A surface crowded with arginine and lysine poses an awkward chemical problem: a binder has to accommodate the charged tips, the greasy stems beneath them and the hydrophobic residues in between. The site here, on a LysR family transcriptional regulator from Gammaproteobacteria, was of that kind. Every structure and outcome below was computed, and none was measured.

Target sequence: MKTDLNDLYYFVKVVQHGGFASASREIDIPKSKLSRRILLLEERLGVRLINRNTRQFDVTELGREYYHQCQNMILGAEAAQQVIERNQAEPCGAV

Starting minibinder, 83 residues: SEQEELLKEALEKIKKDPEKMAEKAYENVKGDDDDPDPIVKLIKKIYYSFKKGKKKLAKKYIKKLEKLAYKDPQFFLYLFIYD

## Design 1: asparagine 28 to lysine

Asn28, in the binder's second helix, lay against target Lys31 and made backbone hydrogen bonds with it and Ser32. The lysine version was a poorer predicted binder than the start, which remained the working design. No reliable pose emerged, though a positive charge beside Lys31 was a plausible liability.

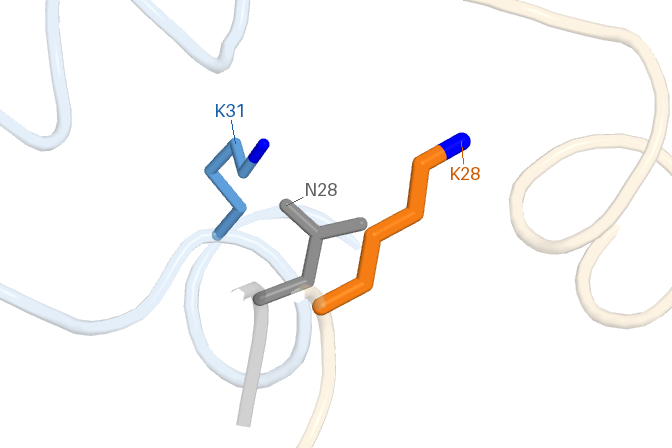
Asparagine 28 to lysine beside target Lys31, with the old side chain gray, the new one orange and target residues blue. In every panel, a dashed line is a polar contact in that particular model; a bond that most other predictions lack is treated as absent in the text.

## Design 2: phenylalanine 75 to tyrosine

Phe75, in the binder's fifth helix, rested on target Ser32, Ser35, Arg36 and Leu39. Tyrosine ranked about level and was not kept. The ring held those contacts and added a hydrogen bond to the Ser32 backbone, which perhaps only repaid the cost of taking the hydroxyl out of water.

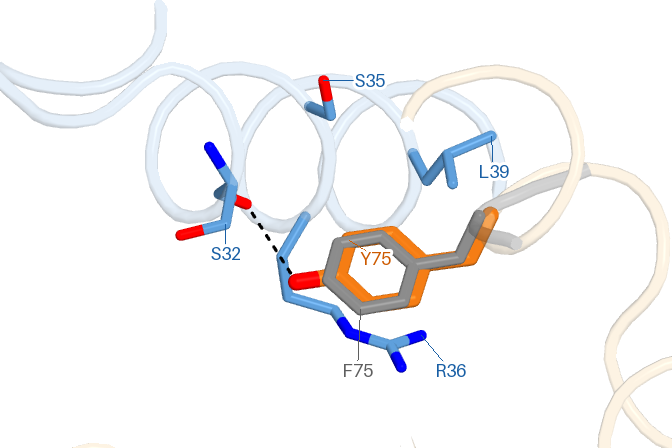
Phenylalanine 75 to tyrosine with target Ser32, Ser35, Arg36 and Leu39.

## Design 3: valine 29 to alanine

The binder's Val29, in helix 2, touched target Ser32. Trimming it to alanine was computed to be unfavorable. The complex could not be placed with confidence, so lost packing, against the target or within the binder, was only a guess at the cause.

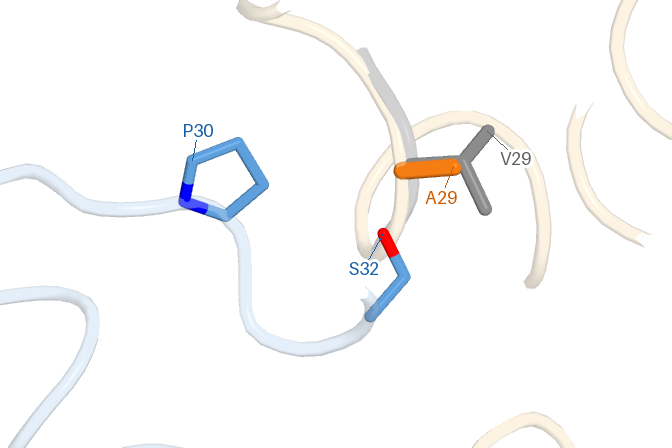
Valine 29 to alanine near target Pro30 and Ser32.

## Design 4: leucine 6 to lysine

Leu6, in the binder's first helix, leaned on target Arg55. Lysine left the prediction essentially unchanged and was not adopted. It only grazed Arg55, while binder Glu2 left target Asn53 and binder Tyr82 lost its hydrogen bond to the Arg52 backbone. Those contacts apparently counted for little at this stage.

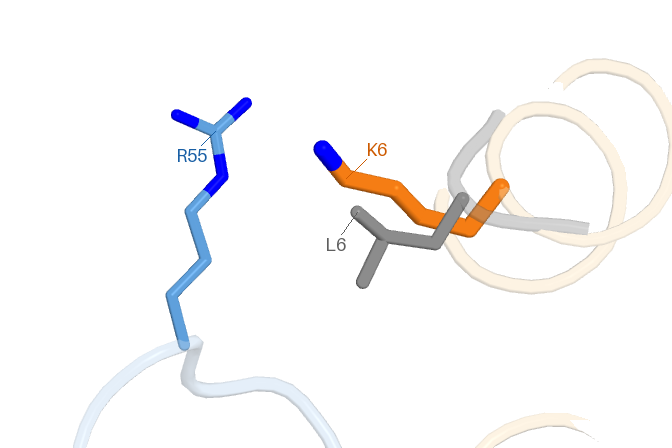
Leucine 6 to lysine beside target Arg55.

## Design 5: glutamate 2 to asparagine, tyrosine 78 to leucine

Binder Glu2 touched target Asn53. Tyr78, in helix 5, sat on target Phe20, Ser35 and Leu39, with a backbone hydrogen bond to Lys31. Together the swaps came out ahead in the prediction, giving a new working design.

Asn2 stayed on Asn53, and Leu78 kept the packing and reached Arg52, without the Lys31 bond. Binder Gln3 gained Arg52 and Leu6 gained Asn53 and Thr54, although some contacts went, including binder Phe75 on Leu39. The smaller leucine may have let helix 1 settle against the target loop, but neither swap was tested alone.

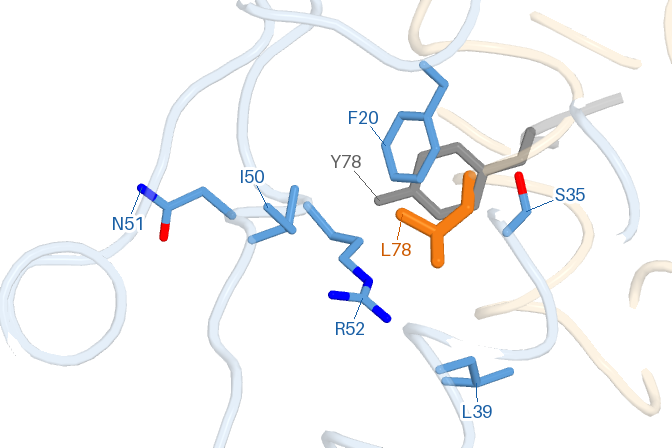
Tyrosine 78 to leucine among target Phe20, Ser35, Leu39, Ile50 and Arg52.

## Design 6: glutamine 3 to arginine

Binder Gln3 now lay against target Arg52. With arginine there, the design ranked far worse. It had no trustworthy pose, but repulsion between the arginines was a reasonable suspicion.

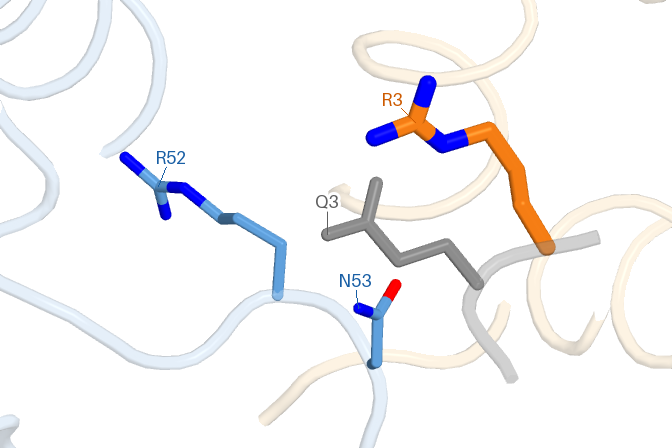
Glutamine 3 to arginine near target Arg52 and Asn53.

## Design 7: tyrosine 82 to glutamate

Tyr82, in the binder's tail, nestled among target Phe20, Arg52 and Thr54 through Phe57, hydrogen bonding to the Thr54 backbone and, through its own backbone, to Lys31. The glutamate variant was predicted to bind far more weakly, and its placement was uncertain. A complementary charge probably could not replace the ring's broad packing.

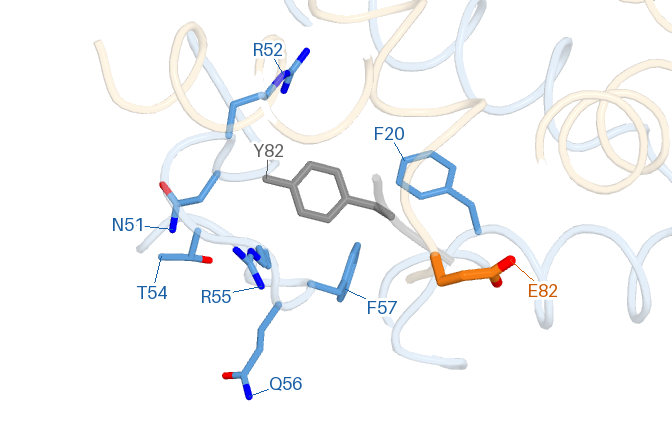
Tyrosine 82 to glutamate, laid onto the earlier design's pose, with target Phe20, Arg52 and Thr54 through Phe57.

## Design 8: asparagine 28 to serine, glutamine 74 to alanine

Binder Asn28 still held target Lys31 and Ser32, while Gln74 in helix 5 touched target Leu39 and hydrogen bonded to Arg52. This pair came out behind in the prediction. Ser28 preserved the asparagine's contacts, but Ala74 hardly reached either partner, and packing loosened elsewhere, including binder Tyr82 on Phe20. That pointed toward the alanine without isolating it.

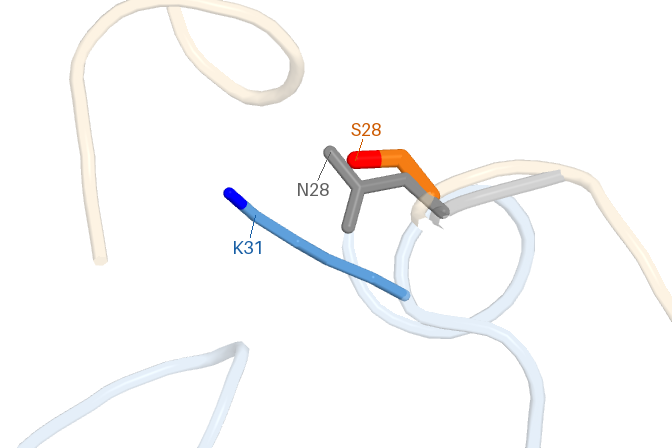
Asparagine 28 to serine beside target Lys31.

## Design 9: glutamate 9 to tryptophan

Glu9, in binder helix 1, lay along target Arg55 and formed a salt bridge with it. Tryptophan made a better predicted binder and was carried forward. The salt bridge went, but Trp9 and now binder Ile81 both pressed on Arg55, while Tyr82 lost its packing against Thr54. Aromatic rings pair well with arginine's flat, charged head, which may have outweighed an exposed ion pair.

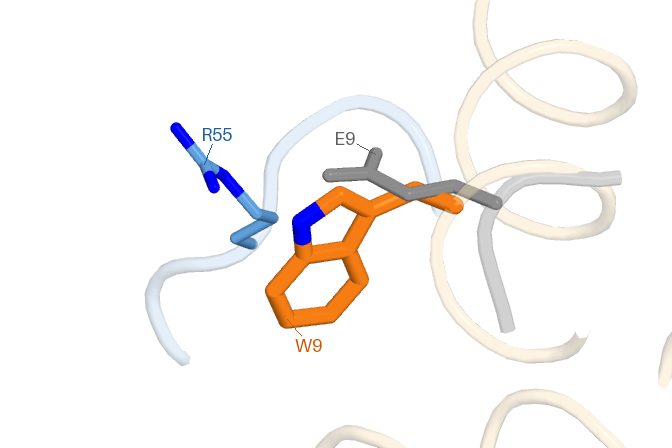
Glutamate 9 to tryptophan beside target Arg55.

## Design 10: leucine 6 to phenylalanine

By now binder Leu6 spanned the target loop from Arg52 to Arg55. Phenylalanine was computed to be strongly unfavorable. It touched the same residues, and only binder Gln3's contact with Arg52 disappeared. The contacts did not explain so large a drop, though the rigid ring may have fitted poorly.

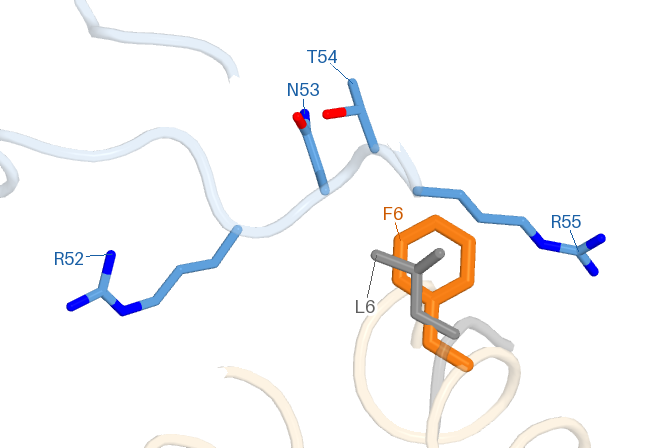
Leucine 6 to phenylalanine against target Arg52 through Arg55.

## Design 11: asparagine 28 to tryptophan

Binder Asn28 touched target Lys31 and used its backbone to bond with Lys31 and Ser32. The tryptophan variant was predicted to bind more tightly and became the working design. Those contacts survived. Elsewhere, binder Leu78 gained Ile50 and Tyr82 regained Thr54, while Val29 left Ser32 and Asp83 lost a backbone bond to target Ala21. The indole perhaps covered the Lys31 stem better or shifted the binder usefully.

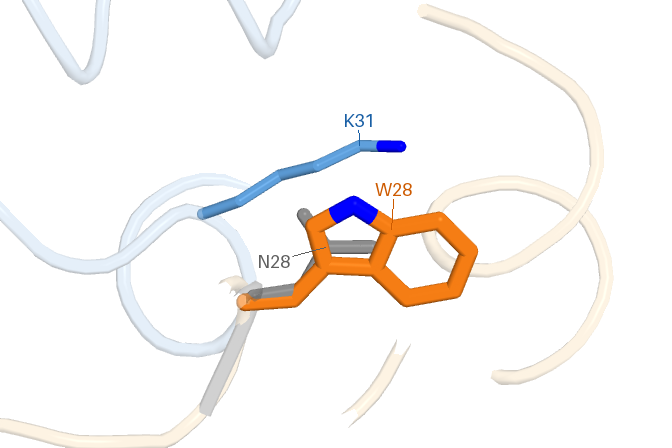
Asparagine 28 to tryptophan beside target Lys31.

## Design 12: leucine 6 to glutamate, phenylalanine 75 to lysine

Binder Leu6 covered target Arg52 through Arg55, and Phe75 covered target Ser32, Ser35 and Arg36. The double swap fell far behind in the prediction. Glu6 formed a salt bridge with Arg55 but packed only against Thr54, and Lys75 touched only Leu39. Lost hydrophobic packing and a positive charge near Arg36 could both have contributed.

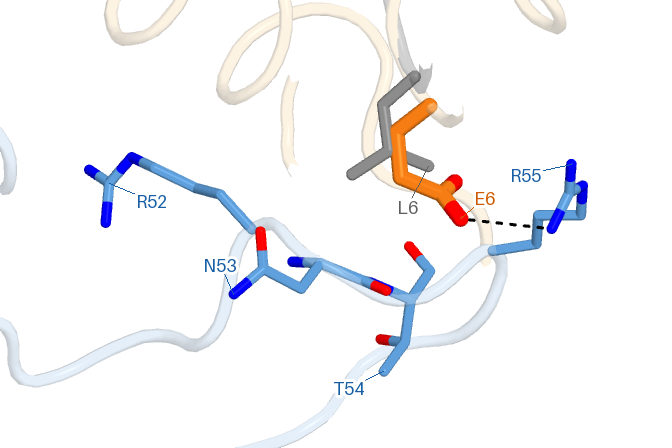
Leucine 6 to glutamate against target Arg52 through Arg55.

## Design 13: isoleucine 81 to aspartate

Ile81, in binder helix 5, rested on target Arg55. Aspartate ranked worse. It left Arg55 and merely brushed Lys31, while neighboring Tyr82 lost target Phe20 and Arg52. The isoleucine probably helped seat that tyrosine as well as covering the arginine.

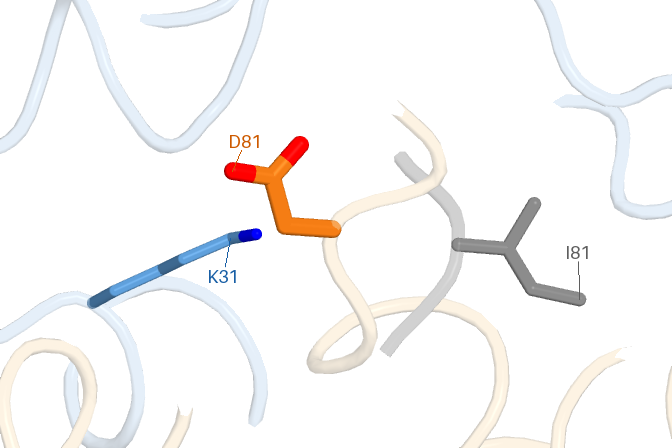
Isoleucine 81 to aspartate near target Lys31, with the old binder laid onto the new pose.

## Design 14: leucine 78 to tyrosine

Binder Leu78 sat among target Phe20, Ser35, Leu39, Ile50 and Arg52. Restoring tyrosine gave a much poorer predicted binder. The ring kept those partners and even hydrogen bonded to Glu42 and Arg52, but binder Leu6 and Leu77 both lost Arg52. Its bulk may have disturbed the surrounding fit, consistent with leucine having helped in design 5.

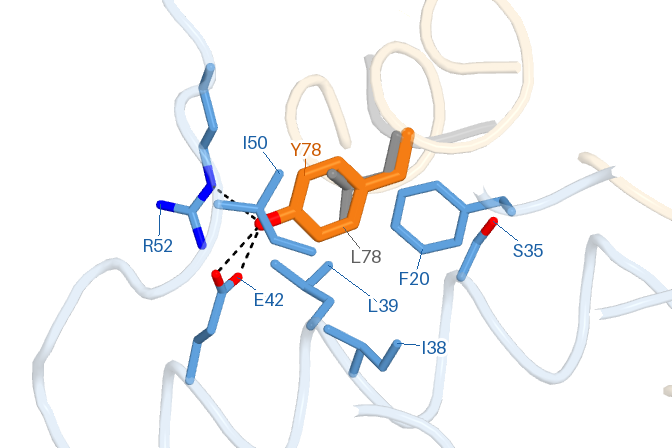
Leucine 78 to tyrosine among target Phe20, Ser35, Leu39, Glu42, Ile50 and Arg52.

## Design 15: leucine 6 to glutamine

Binder Leu6, still lying across target Arg52 through Arg55, was exchanged for a polar residue of similar size. Predicted binding was far weaker. Gln6 retained only Asn53, binder Ile81 left Arg55, and Tyr82 lost packing on Arg52 and Thr54 despite a new bond to the Asn51 backbone. Leucine seemed to support this whole cluster, a role it probably lacked when lysine was tolerated in design 4.

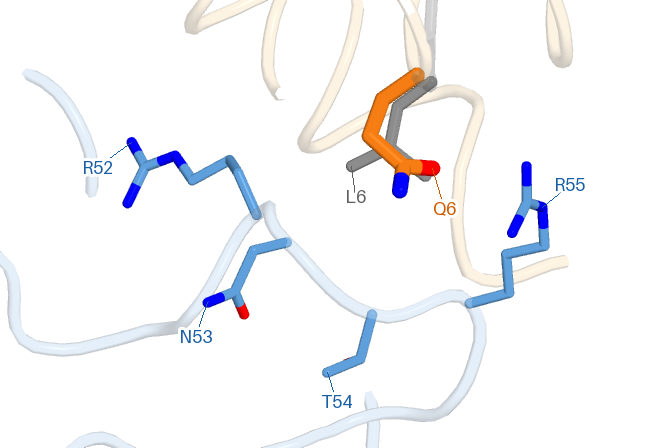
Leucine 6 to glutamine against target Arg52 through Arg55.

## Design 16: leucine 78 to valine

This swap shortened binder Leu78 in its pocket of target Phe20, Ser35, Leu39, Ile50 and Arg52. It ranked far worse. Valine packed against only Phe20 and Ser35, and new hydrogen bonds, including one from its backbone to Lys31, did not compensate. It was probably too short to fill the space.

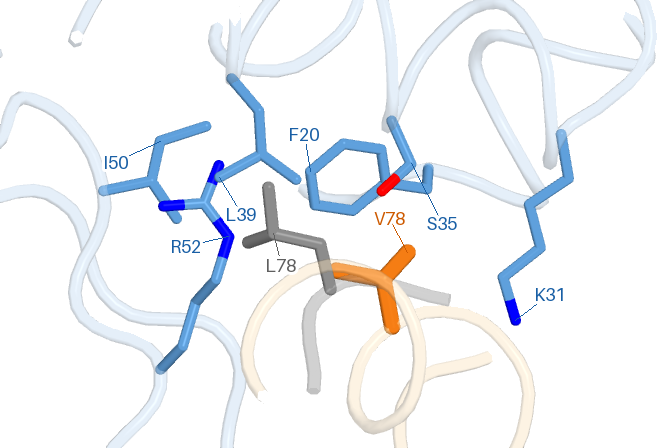
Leucine 78 to valine among target Phe20, Lys31, Ser35, Leu39, Ile50 and Arg52.

## What the predictions favored

Design 11 was the best overall and ranked far better than the start, with a confidently modelled interface. It carried glutamate 2 to asparagine, glutamate 9 to tryptophan, asparagine 28 to tryptophan and tyrosine 78 to leucine.

Final sequence: SNQEELLKWALEKIKKDPEKMAEKAYEWVKGDDDDPDPIVKLIKKIYYSFKKGKKKLAKKYIKKLEKLAYKDPQFFLLLFIYD

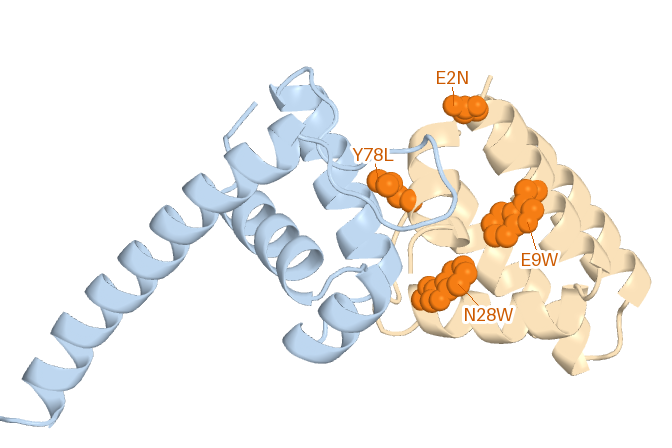
The final complex, with the target pale blue, the binder pale orange and side chains changed from the start as orange spheres.

Despite the site's positive charge, the predictions favored well-fitted hydrophobic and aromatic side chains. On the binder, that meant leucine at 78 for the pocket around target Phe20, leucine at 6 across the Arg52 to Arg55 loop, and tyrosine at 82 bridging the two regions. Binder Trp9 and Ile81 covered target Arg55, Trp28 lay on Lys31, valine beat alanine at 29, and either phenylalanine or tyrosine served at 75. Binder Asp37 and Asp72 kept salt bridges to target Arg36, though their value went untested.

The predictions argued against positive charges beside target Lys31 or Arg52, against trading packing residues for acids, and against changing the shape of a well-seated leucine, even for extra hydrogen bonds.